Researcher: The target is an MDMPI C-terminal domain-containing protein from Streptomyces.

Target sequence: MTYAQSGVRRHVARHQVQEAAVHAFDAQLATGTPQPVPAVVAVDGIAEFIGISHGTAGPWLHEPARIGLHAAEGESWLVDVTESGSHLIDGPHETDADLHGSASNLLLALHGRLPLDNLRSEGDRATLENLVNWPDLD

Starting minibinder: SMSKFERAVDAIVNAINGQSSSSRAYREYMEAMGELSEEEKEILREAAKELLAVMEEEGLSGFEEMREAFLKILKERIGSEKLEELLRR

Computed backbone of the complex, before any changes:
């Protein structure tokens, strides 16, 4: 394997771990015992979902915005949403809105599995609603 | 046209099979379950627990194999007559 092919294999493996975790949540829900996504998986999954999975949900069809995501575990992400999609950016920067919760709840909300009210929000509520309701283009 | 109960059966099989993680598939699951009575939901949840155990123990995979097992489990738990009634409605 070349370095480039090795990097692609790691990206695919990260994505598959995240997908497996979301599938496990769905199966647990069907059996009536939903469990949190493990924190390590959720933290990695948020970064991958926003920054690497290019087609996070296709183009952002709303006013461009800057959103802060803050995991109770200590990780934070600064996200730009524009017509070109979502991008992780380095901070600090002022935000239009911020969302706080466990890494599991943040990941599940980004995947449309958790209502926004299960998380603490600040700033432009509509922007946060637009983020978690971003169309599934798969 | 599928009954509400049959749509929920298929949605549960899809959720456990893991073939789709889309937000659309999840919303369809939640919609199907929301149309059922609490009794119907409890029947499906208990049968789903058994299906998951059978799947892991016997190595079931794929929608059709799991759906067949799920219907067999349901038949064993509530009887053929009631299952047929729910699937017709």
């Amino acid at each position: 394997m070349t370095y480039a092919q090795s990097g692609v294999r790691r990206h695919v493996a990260r994505h598959q771990v995240q997908e497996a975790a979301v599938h496990a949540f769905d199966a647990q829900l069907a059996t009536g015992t939903p469990q949190p996504v493990p924190a390590v998986v959720a933290v990695d999954g948020i970064a991958e979902f926003i920054g690497i999975s290019h087609g996070t949900a296709g183009p952002w069809l709303h006013e461009p915005a800057r959103i802060g995501l803050h995991a109770a575990e200590g990780e934070s992400w600064l996200v730009d949403v524009t017509e070109s999609g979502s991008h992780l950016i380095d901070g600090p920067h002022e935000t239009d809105a911020d969302l706080h919760g466990s890494a599991s709840n943040l990941l599940l909300a980004l995947h449309g599995r958790l209502p926004l009210d299960n998380l603490r929000s600040e700033g432009d509520r509509a922007t946060l609603e637009n983020l978690v309701n971003w169309p599934d283009l798969d | 046209s599928m009954s509400k109960f049959e749509r929920a059966v298929d949605a549960i099989v899809n959720a456990i099979n893991g073939q789709s993680s889309s937000s659309r598939a999840y919303r369809e699951y939640m919609e199907a379950m929301g149309e059922l009575s609490e009794e119907e939901k409890e029947i499906l949840r208990e049968a789903a627990k058994e299906l998951l155990a059978v799947m892991e123990e016997e190595g079931l995979s794929g929608f059709e194999e799991m759906r067949e097992a799920f219907l067999k489990i349901l038949k064993e738990r509530i009887g053929s007559e009631k299952l047929e009634e729910l699937l017709r409605r």

Every structure and outcome here reflects a computed prediction of the interface, not a laboratory measurement.

What happens with binder Ser23 to Ala, in helix 2?

Modeller: It scores about level with the start, which remains the current lead. Serine hydrogen-bonds to the backbone of target His111 and, through its own backbone, to target Asp136. Alanine only grazes them, so those bonds seem dispensable here.

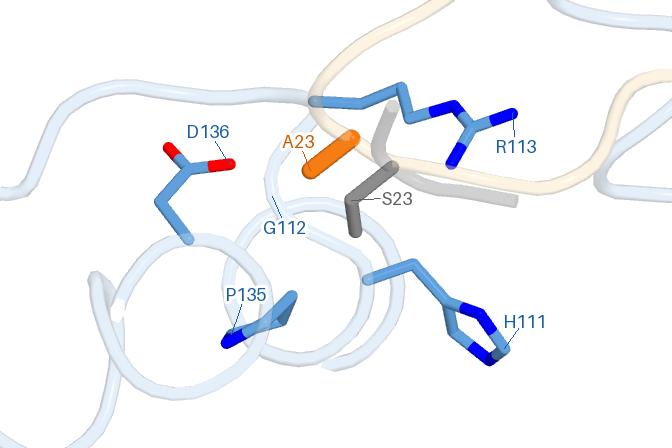
Binder Ser23 to Ala near target His111, Arg113 and Asp136, with the old side chain gray, the new one orange and target residues blue. The close-ups each come from a single predicted structure, whose polar contacts are dashed; only those that persist from model to model count as bonds in the text.

Researcher: And binder Tyr26 to Asp, a turn along that helix?

Modeller: Computed binding goes down sharply. The tyrosine lies against target Leu29 and Arg113, whereas the mutant cannot be placed reliably. A short, charged side chain is probably a poor substitute for a broad ring beside leucine.

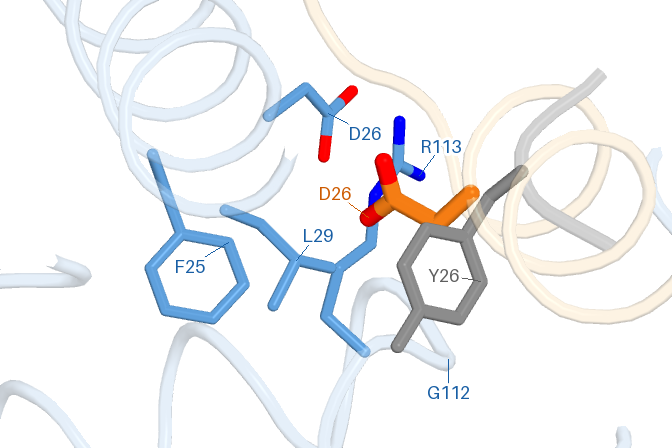
Binder Tyr26 to Asp, overlaid on the earlier pose, with target Leu29 and Arg113.

Researcher: What about binder Tyr29 to Met, also in helix 2?

Modeller: The calculation strongly disfavors it. The ring covers Leu29 and Ala30 on a target helix, and with methionine no convincing complex emerges. Hydrophobicity alone appears insufficient.

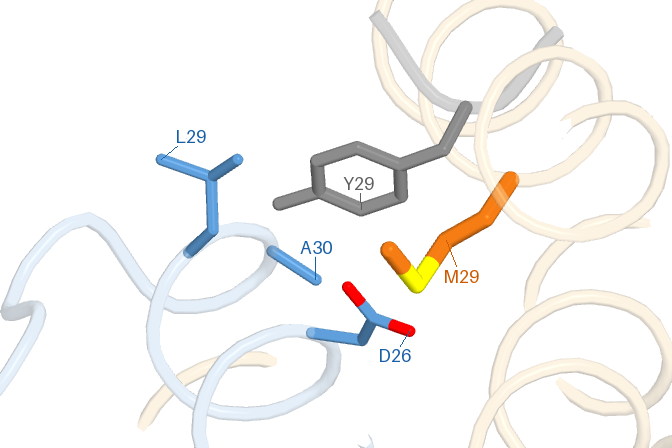
Binder Tyr29 to Met, with target Asp26, Leu29 and Ala30.

Researcher: In helix 3, how does binder Arg45 to Ile fare?

Modeller: It scores far below the current lead. Arginine only brushes target Ala30, Thr31 and Gly32, yet the mutant's placement becomes uncertain. Such light contacts don't explain so large a loss.

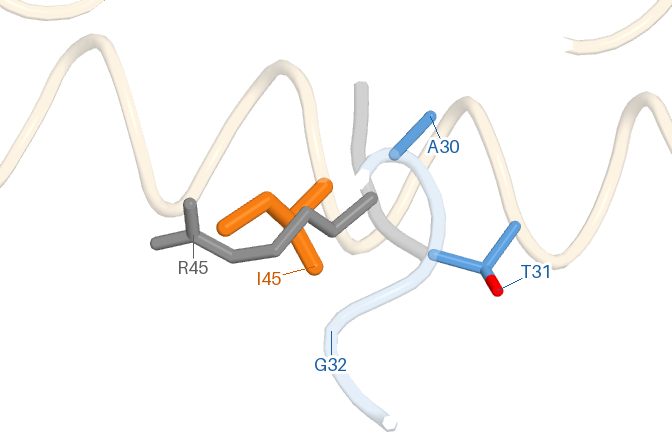
Binder Arg45 to Ile, with target Ala30, Thr31 and Gly32.

Researcher: Binder Ser21 to Asp, in the loop between helices 1 and 2?

Modeller: Computed binding drops steeply. Serine rests against target His23 while its backbone hydrogen-bonds to target Arg113. Aspartate leaves no dependable pose, perhaps because this spot cannot take the added bulk or negative charge.

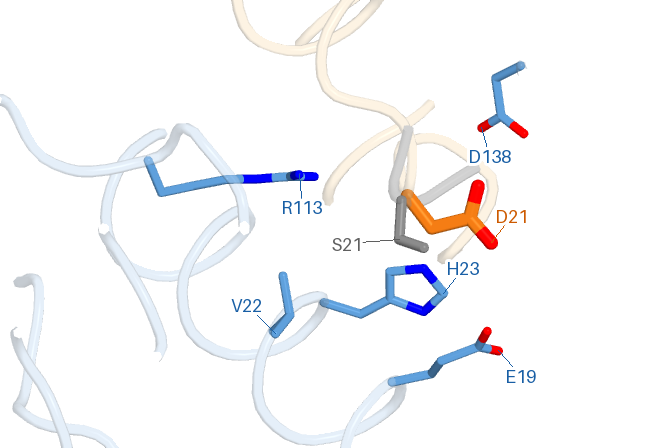
Binder Ser21 to Asp, with target Glu19, His23, Arg113 and Asp138.

Researcher: What does binder Lys82 to Asp do, in helix 5?

Modeller: Computed binding is essentially unchanged, and the replacement is not kept. Neither residue has a lasting contact with the target, which may explain the tolerance for reversed charge. Elsewhere, binder Tyr29 gains a hydrogen bond to target Leu29's backbone and binder Arg45 meets target Gly32, without evident benefit.

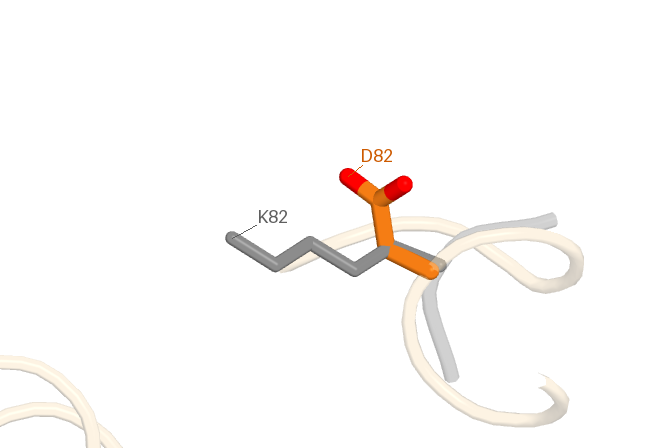
Binder Lys82 to Asp, with no target residue close enough to draw.

Researcher: And binder Gly18 to Pro, in the loop after helix 1?

Modeller: This mutant scores far above the start and becomes the current lead. Glycine's backbone hydrogen bond to target His23 gives way to a light touch. Binder Ile16 gains packing against target Ala30, while binder Ser21 and Tyr29 gain hydrogen bonds to target Asp26 and the target Leu29 backbone, respectively.

In exchange, binder Ala15 eases off target Asp26, and binder Ser21 and Ser23 lose their respective bonds to target Arg113 and His111. Proline restricts backbone motion and may hold the loop in a useful shape, since the traded contacts alone don't explain the gain.

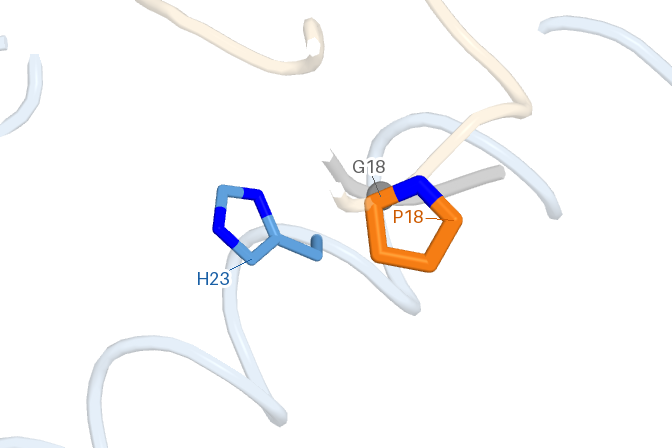
Binder Gly18 to Pro, with target His23.

Researcher: With Pro18 carried forward, what about binder Ala48 to His, in helix 3?

Modeller: It is heavily disfavored by the calculation. Alanine sits just within reach of target Ala30 and Thr31. With histidine the binder docks differently, and the new residue contacts target Leu61 and hydrogen-bonds to its backbone. The original site may lack room for a ring.

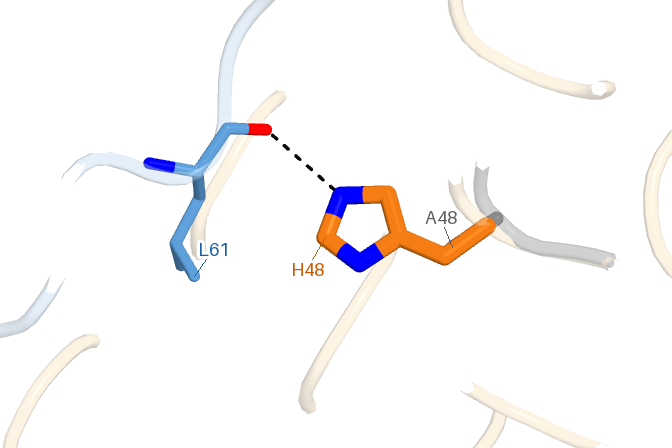
Binder Ala48 to His, with the old binder overlaid on the new pose, beside target Leu61.

Researcher: Binder Tyr29 to Trp?

Modeller: Computed binding goes far down. Tyrosine lies on target Leu29 and Ala30 and hydrogen-bonds to that leucine's backbone. Tryptophan yields no trustworthy arrangement, plausibly because its larger ring, lacking a hydroxyl, cannot reproduce that fit.

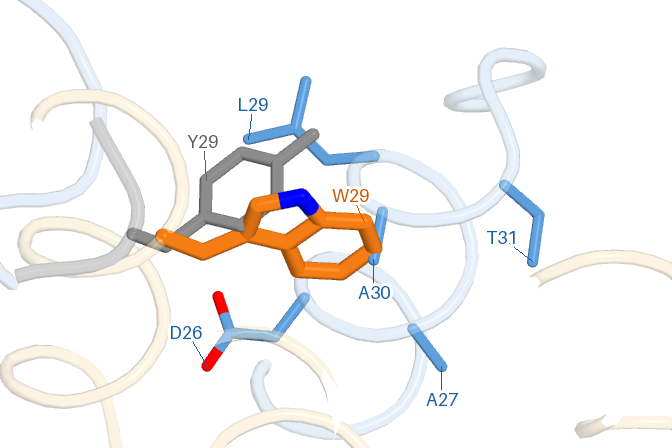
Binder Tyr29 to Trp, overlaid on the earlier pose, with target Leu29 and Ala30.

Researcher: And binder Tyr29 to Arg?

Modeller: That scores far below the current lead too, and its docking is unresolved. Arginine can donate hydrogen bonds but brings charge to a nonpolar patch. Together with methionine and tryptophan, it suggests a need for tyrosine's particular shape and chemistry.

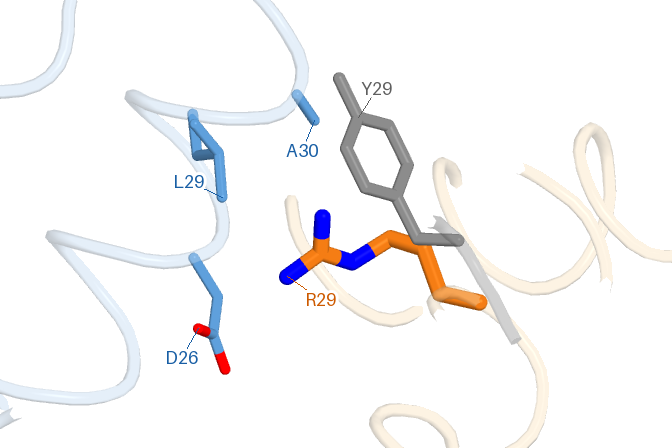
Binder Tyr29 to Arg, with target Asp26, Leu29 and Ala30.

Researcher: How does binder Tyr26 to Phe compare?

Modeller: The two score about alike, so tyrosine stays. In the current lead it contacts target Leu29, Gly112 and Arg113 and hydrogen-bonds to that arginine's backbone. Phenylalanine keeps just the leucine and arginine packing, while binder Arg45 picks up target Thr31. The ring seems to matter more than the hydroxyl.

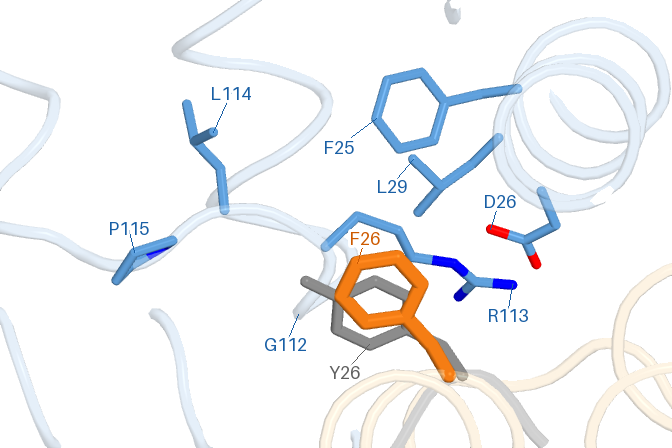
Binder Tyr26 to Phe, with target Leu29, Gly112 and Arg113.

Researcher: What about binder Ala48 to Leu?

Modeller: The calculation strongly disfavors it. Alanine's slight contact with target Ala30 and Thr31 gives way to an uncertain complex. As with histidine, crowding is a likely cause.

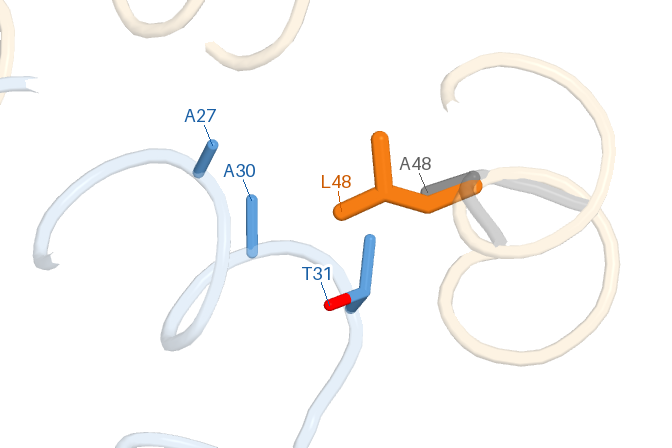
Binder Ala48 to Leu, overlaid on the earlier pose, with target Ala27, Ala30 and Thr31.

Researcher: Binder Tyr26 to Trp?

Modeller: Computed binding falls a long way, and no clear binding mode is predicted. The space by target Leu29, Gly112 and Arg113 apparently suits a single aromatic ring better than a fused pair.

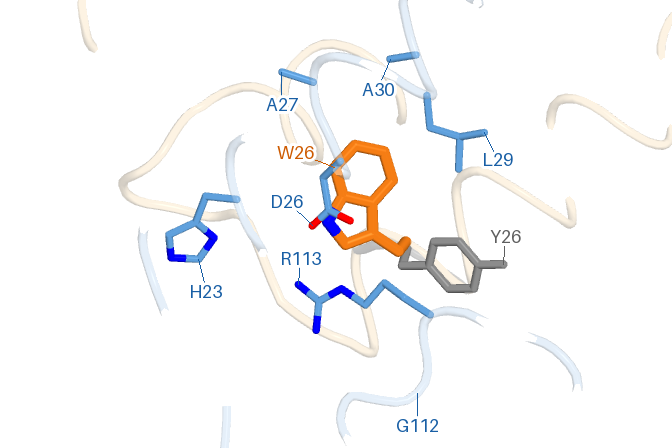
Binder Tyr26 to Trp, overlaid on the earlier pose, with target Leu29, Gly112 and Arg113.

Researcher: In helix 1, what follows from binder Ile16 to Tyr?

Modeller: The mutant scores far below the current lead. Isoleucine fits against target Ala27 and Ala30, whose small side chains allow a close approach. Tyrosine gives no reliable pose and may be too long for the gap.

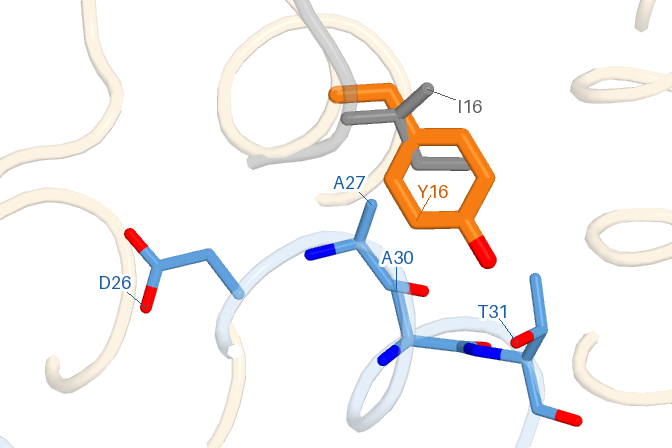
Binder Ile16 to Tyr, overlaid on the earlier pose, with target Ala27 and Ala30.

Researcher: And binder Tyr26 to Gln?

Modeller: It is strongly disfavored by the calculation. Glutamine still leans on target Arg113 but loses the bond to its backbone and the packing with target Leu29 and Gly112. Binder Ile16 also loses its hold on target Ala27. A flexible polar chain probably cannot supply the ring's flat surface.

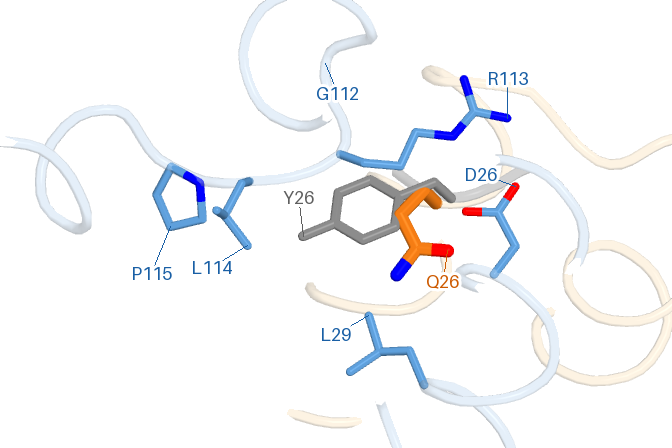
Binder Tyr26 to Gln, with target Leu29, Gly112 and Arg113.

Researcher: Binder Ser22 to Gln, in the loop just before helix 2?

Modeller: Computed binding goes down greatly. Serine nestles against target Asp138, and its backbone hydrogen-bonds to target Arg113. The mutant has no well-defined placement, possibly because the longer side chain keeps the loop from seating.

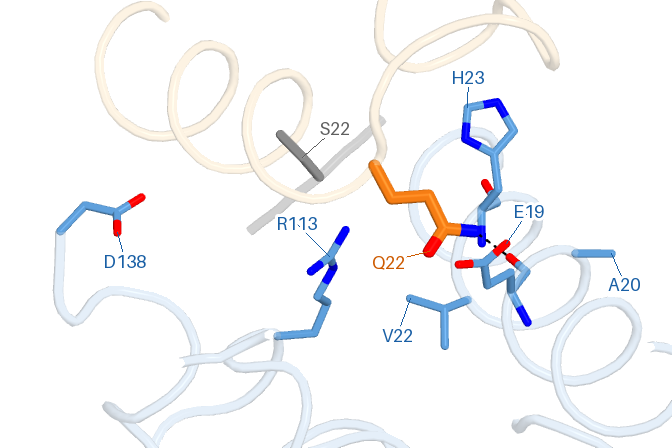
Binder Ser22 to Gln, with target His23, Arg113 and Asp138.

Researcher: How about binder Ala48 to Gly?

Modeller: It scores below the current lead, though less drastically than histidine or leucine. Glycine skims only target Thr31, and binder Ile16 loses its packing with target Ala30. Removing the methyl may leave a gap or loosen helix 3.

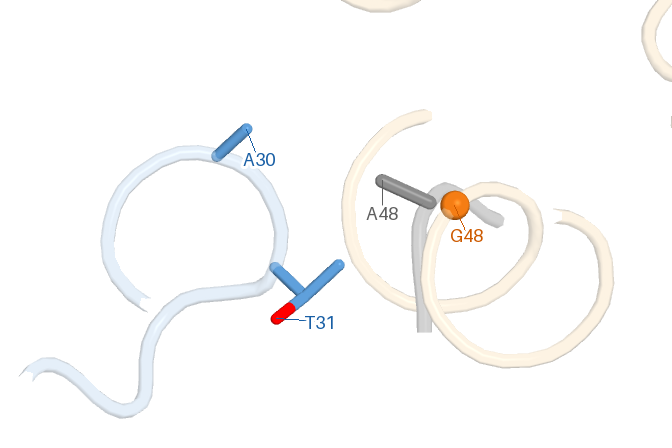
Binder Ala48 to Gly, with target Ala30 and Thr31.

Researcher: What does binder Ser23 to Arg do?

Modeller: Computed binding goes up, making this the current lead. With Pro18 in the binder, the serine hydrogen-bonds to target Asp138. Arginine keeps the bond from its own backbone to that residue, reaches the backbones of target Leu110 and Val132 with new hydrogen bonds, and forms a salt bridge with target Asp136. It also lies along target His111 and both aspartates, and binder Ser21 gains a bond to target Arg113. Length and positive charge probably exploit an acidic region that serine and alanine cannot span.

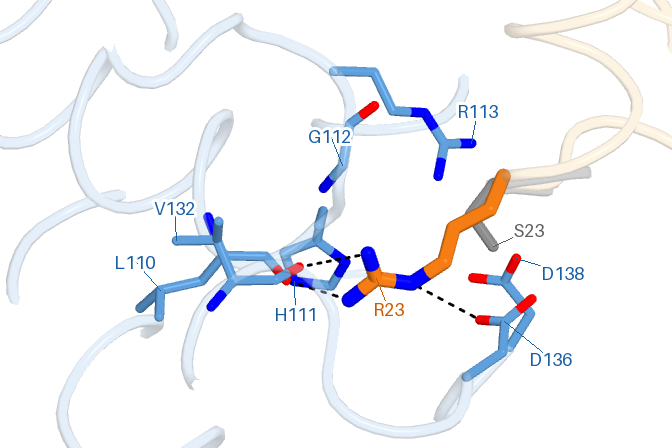
Binder Ser23 to Arg, with target Leu110, His111, Val132, Asp136 and Asp138.

Researcher: Keeping Pro18 and Arg23, what about binder Ala15 to Leu, in helix 1?

Modeller: The calculation favors it, and it becomes the current lead. Alanine hardly reaches target Asp26 and Ala27, while leucine settles against target Asp26, Leu29 and Ala30, probably filling spare space with nonpolar surface. Binder Arg45 gains packing with target Thr31 and Gly32, although binder Ser22 loses its backbone bond to target Arg113.

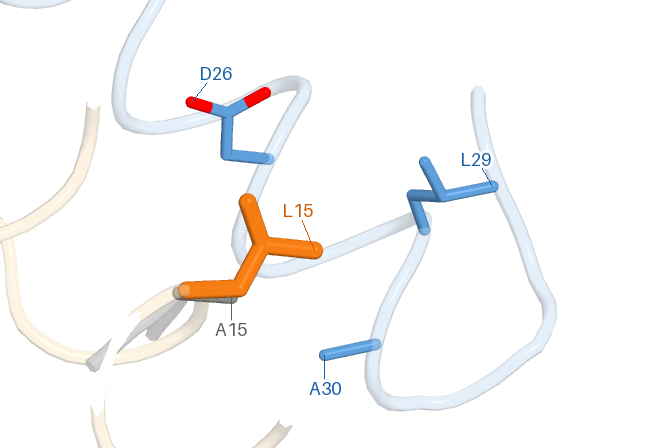
Binder Ala15 to Leu, with target Asp26, Leu29 and Ala30.

Researcher: Which design ranks highest overall?

Modeller: The one combining Ala15 to Leu, Gly18 to Pro and Ser23 to Arg. It scores far above the start, with a confidently predicted interface.

Its sequence: SMSKFERAVDAIVNLINPQSSSRRAYREYMEAMGELSEEEKEILREAAKELLAVMEEEGLSGFEEMREAFLKILKERIGSEKLEELLRR

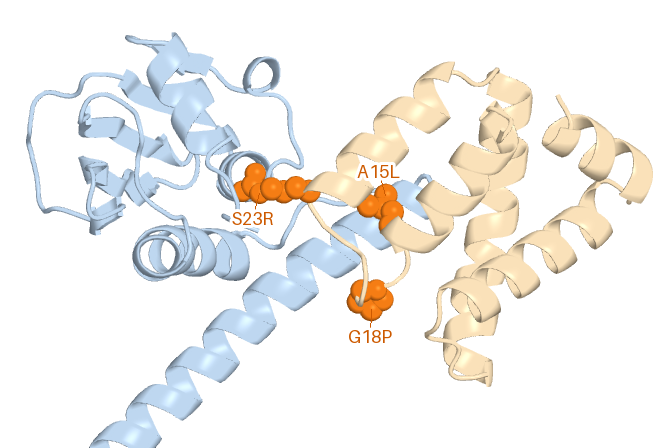
The whole final complex, target pale blue and binder pale orange, with the side chains of binder Leu15, Pro18 and Arg23 as orange spheres.

Researcher: What does this target want from a binder?

Modeller: The predictions favor close nonpolar packing over the target helix from Asp26 to Ala30, supplied by binder Leu15, Ile16 and Tyr29. Binder position 26 does best with a single aromatic ring, Tyr or Phe, spanning target Leu29 and Arg113. In the binder loop they favor Pro18 and small serines at 21 and 22, followed by a long, positive Arg23 reaching target Asp138 and the backbones of target Leu110 and Val132. Binder Arg45, Ala48 and Lys49 gather around target Thr31.

The predictions argue against extra bulk at binder positions 16, 22 and 48, and against Asp at 21, Ile at 45 or Gly at 48. They also disfavor Trp, Asp or Gln in place of binder Tyr26, and Met, Trp or Arg in place of binder Tyr29.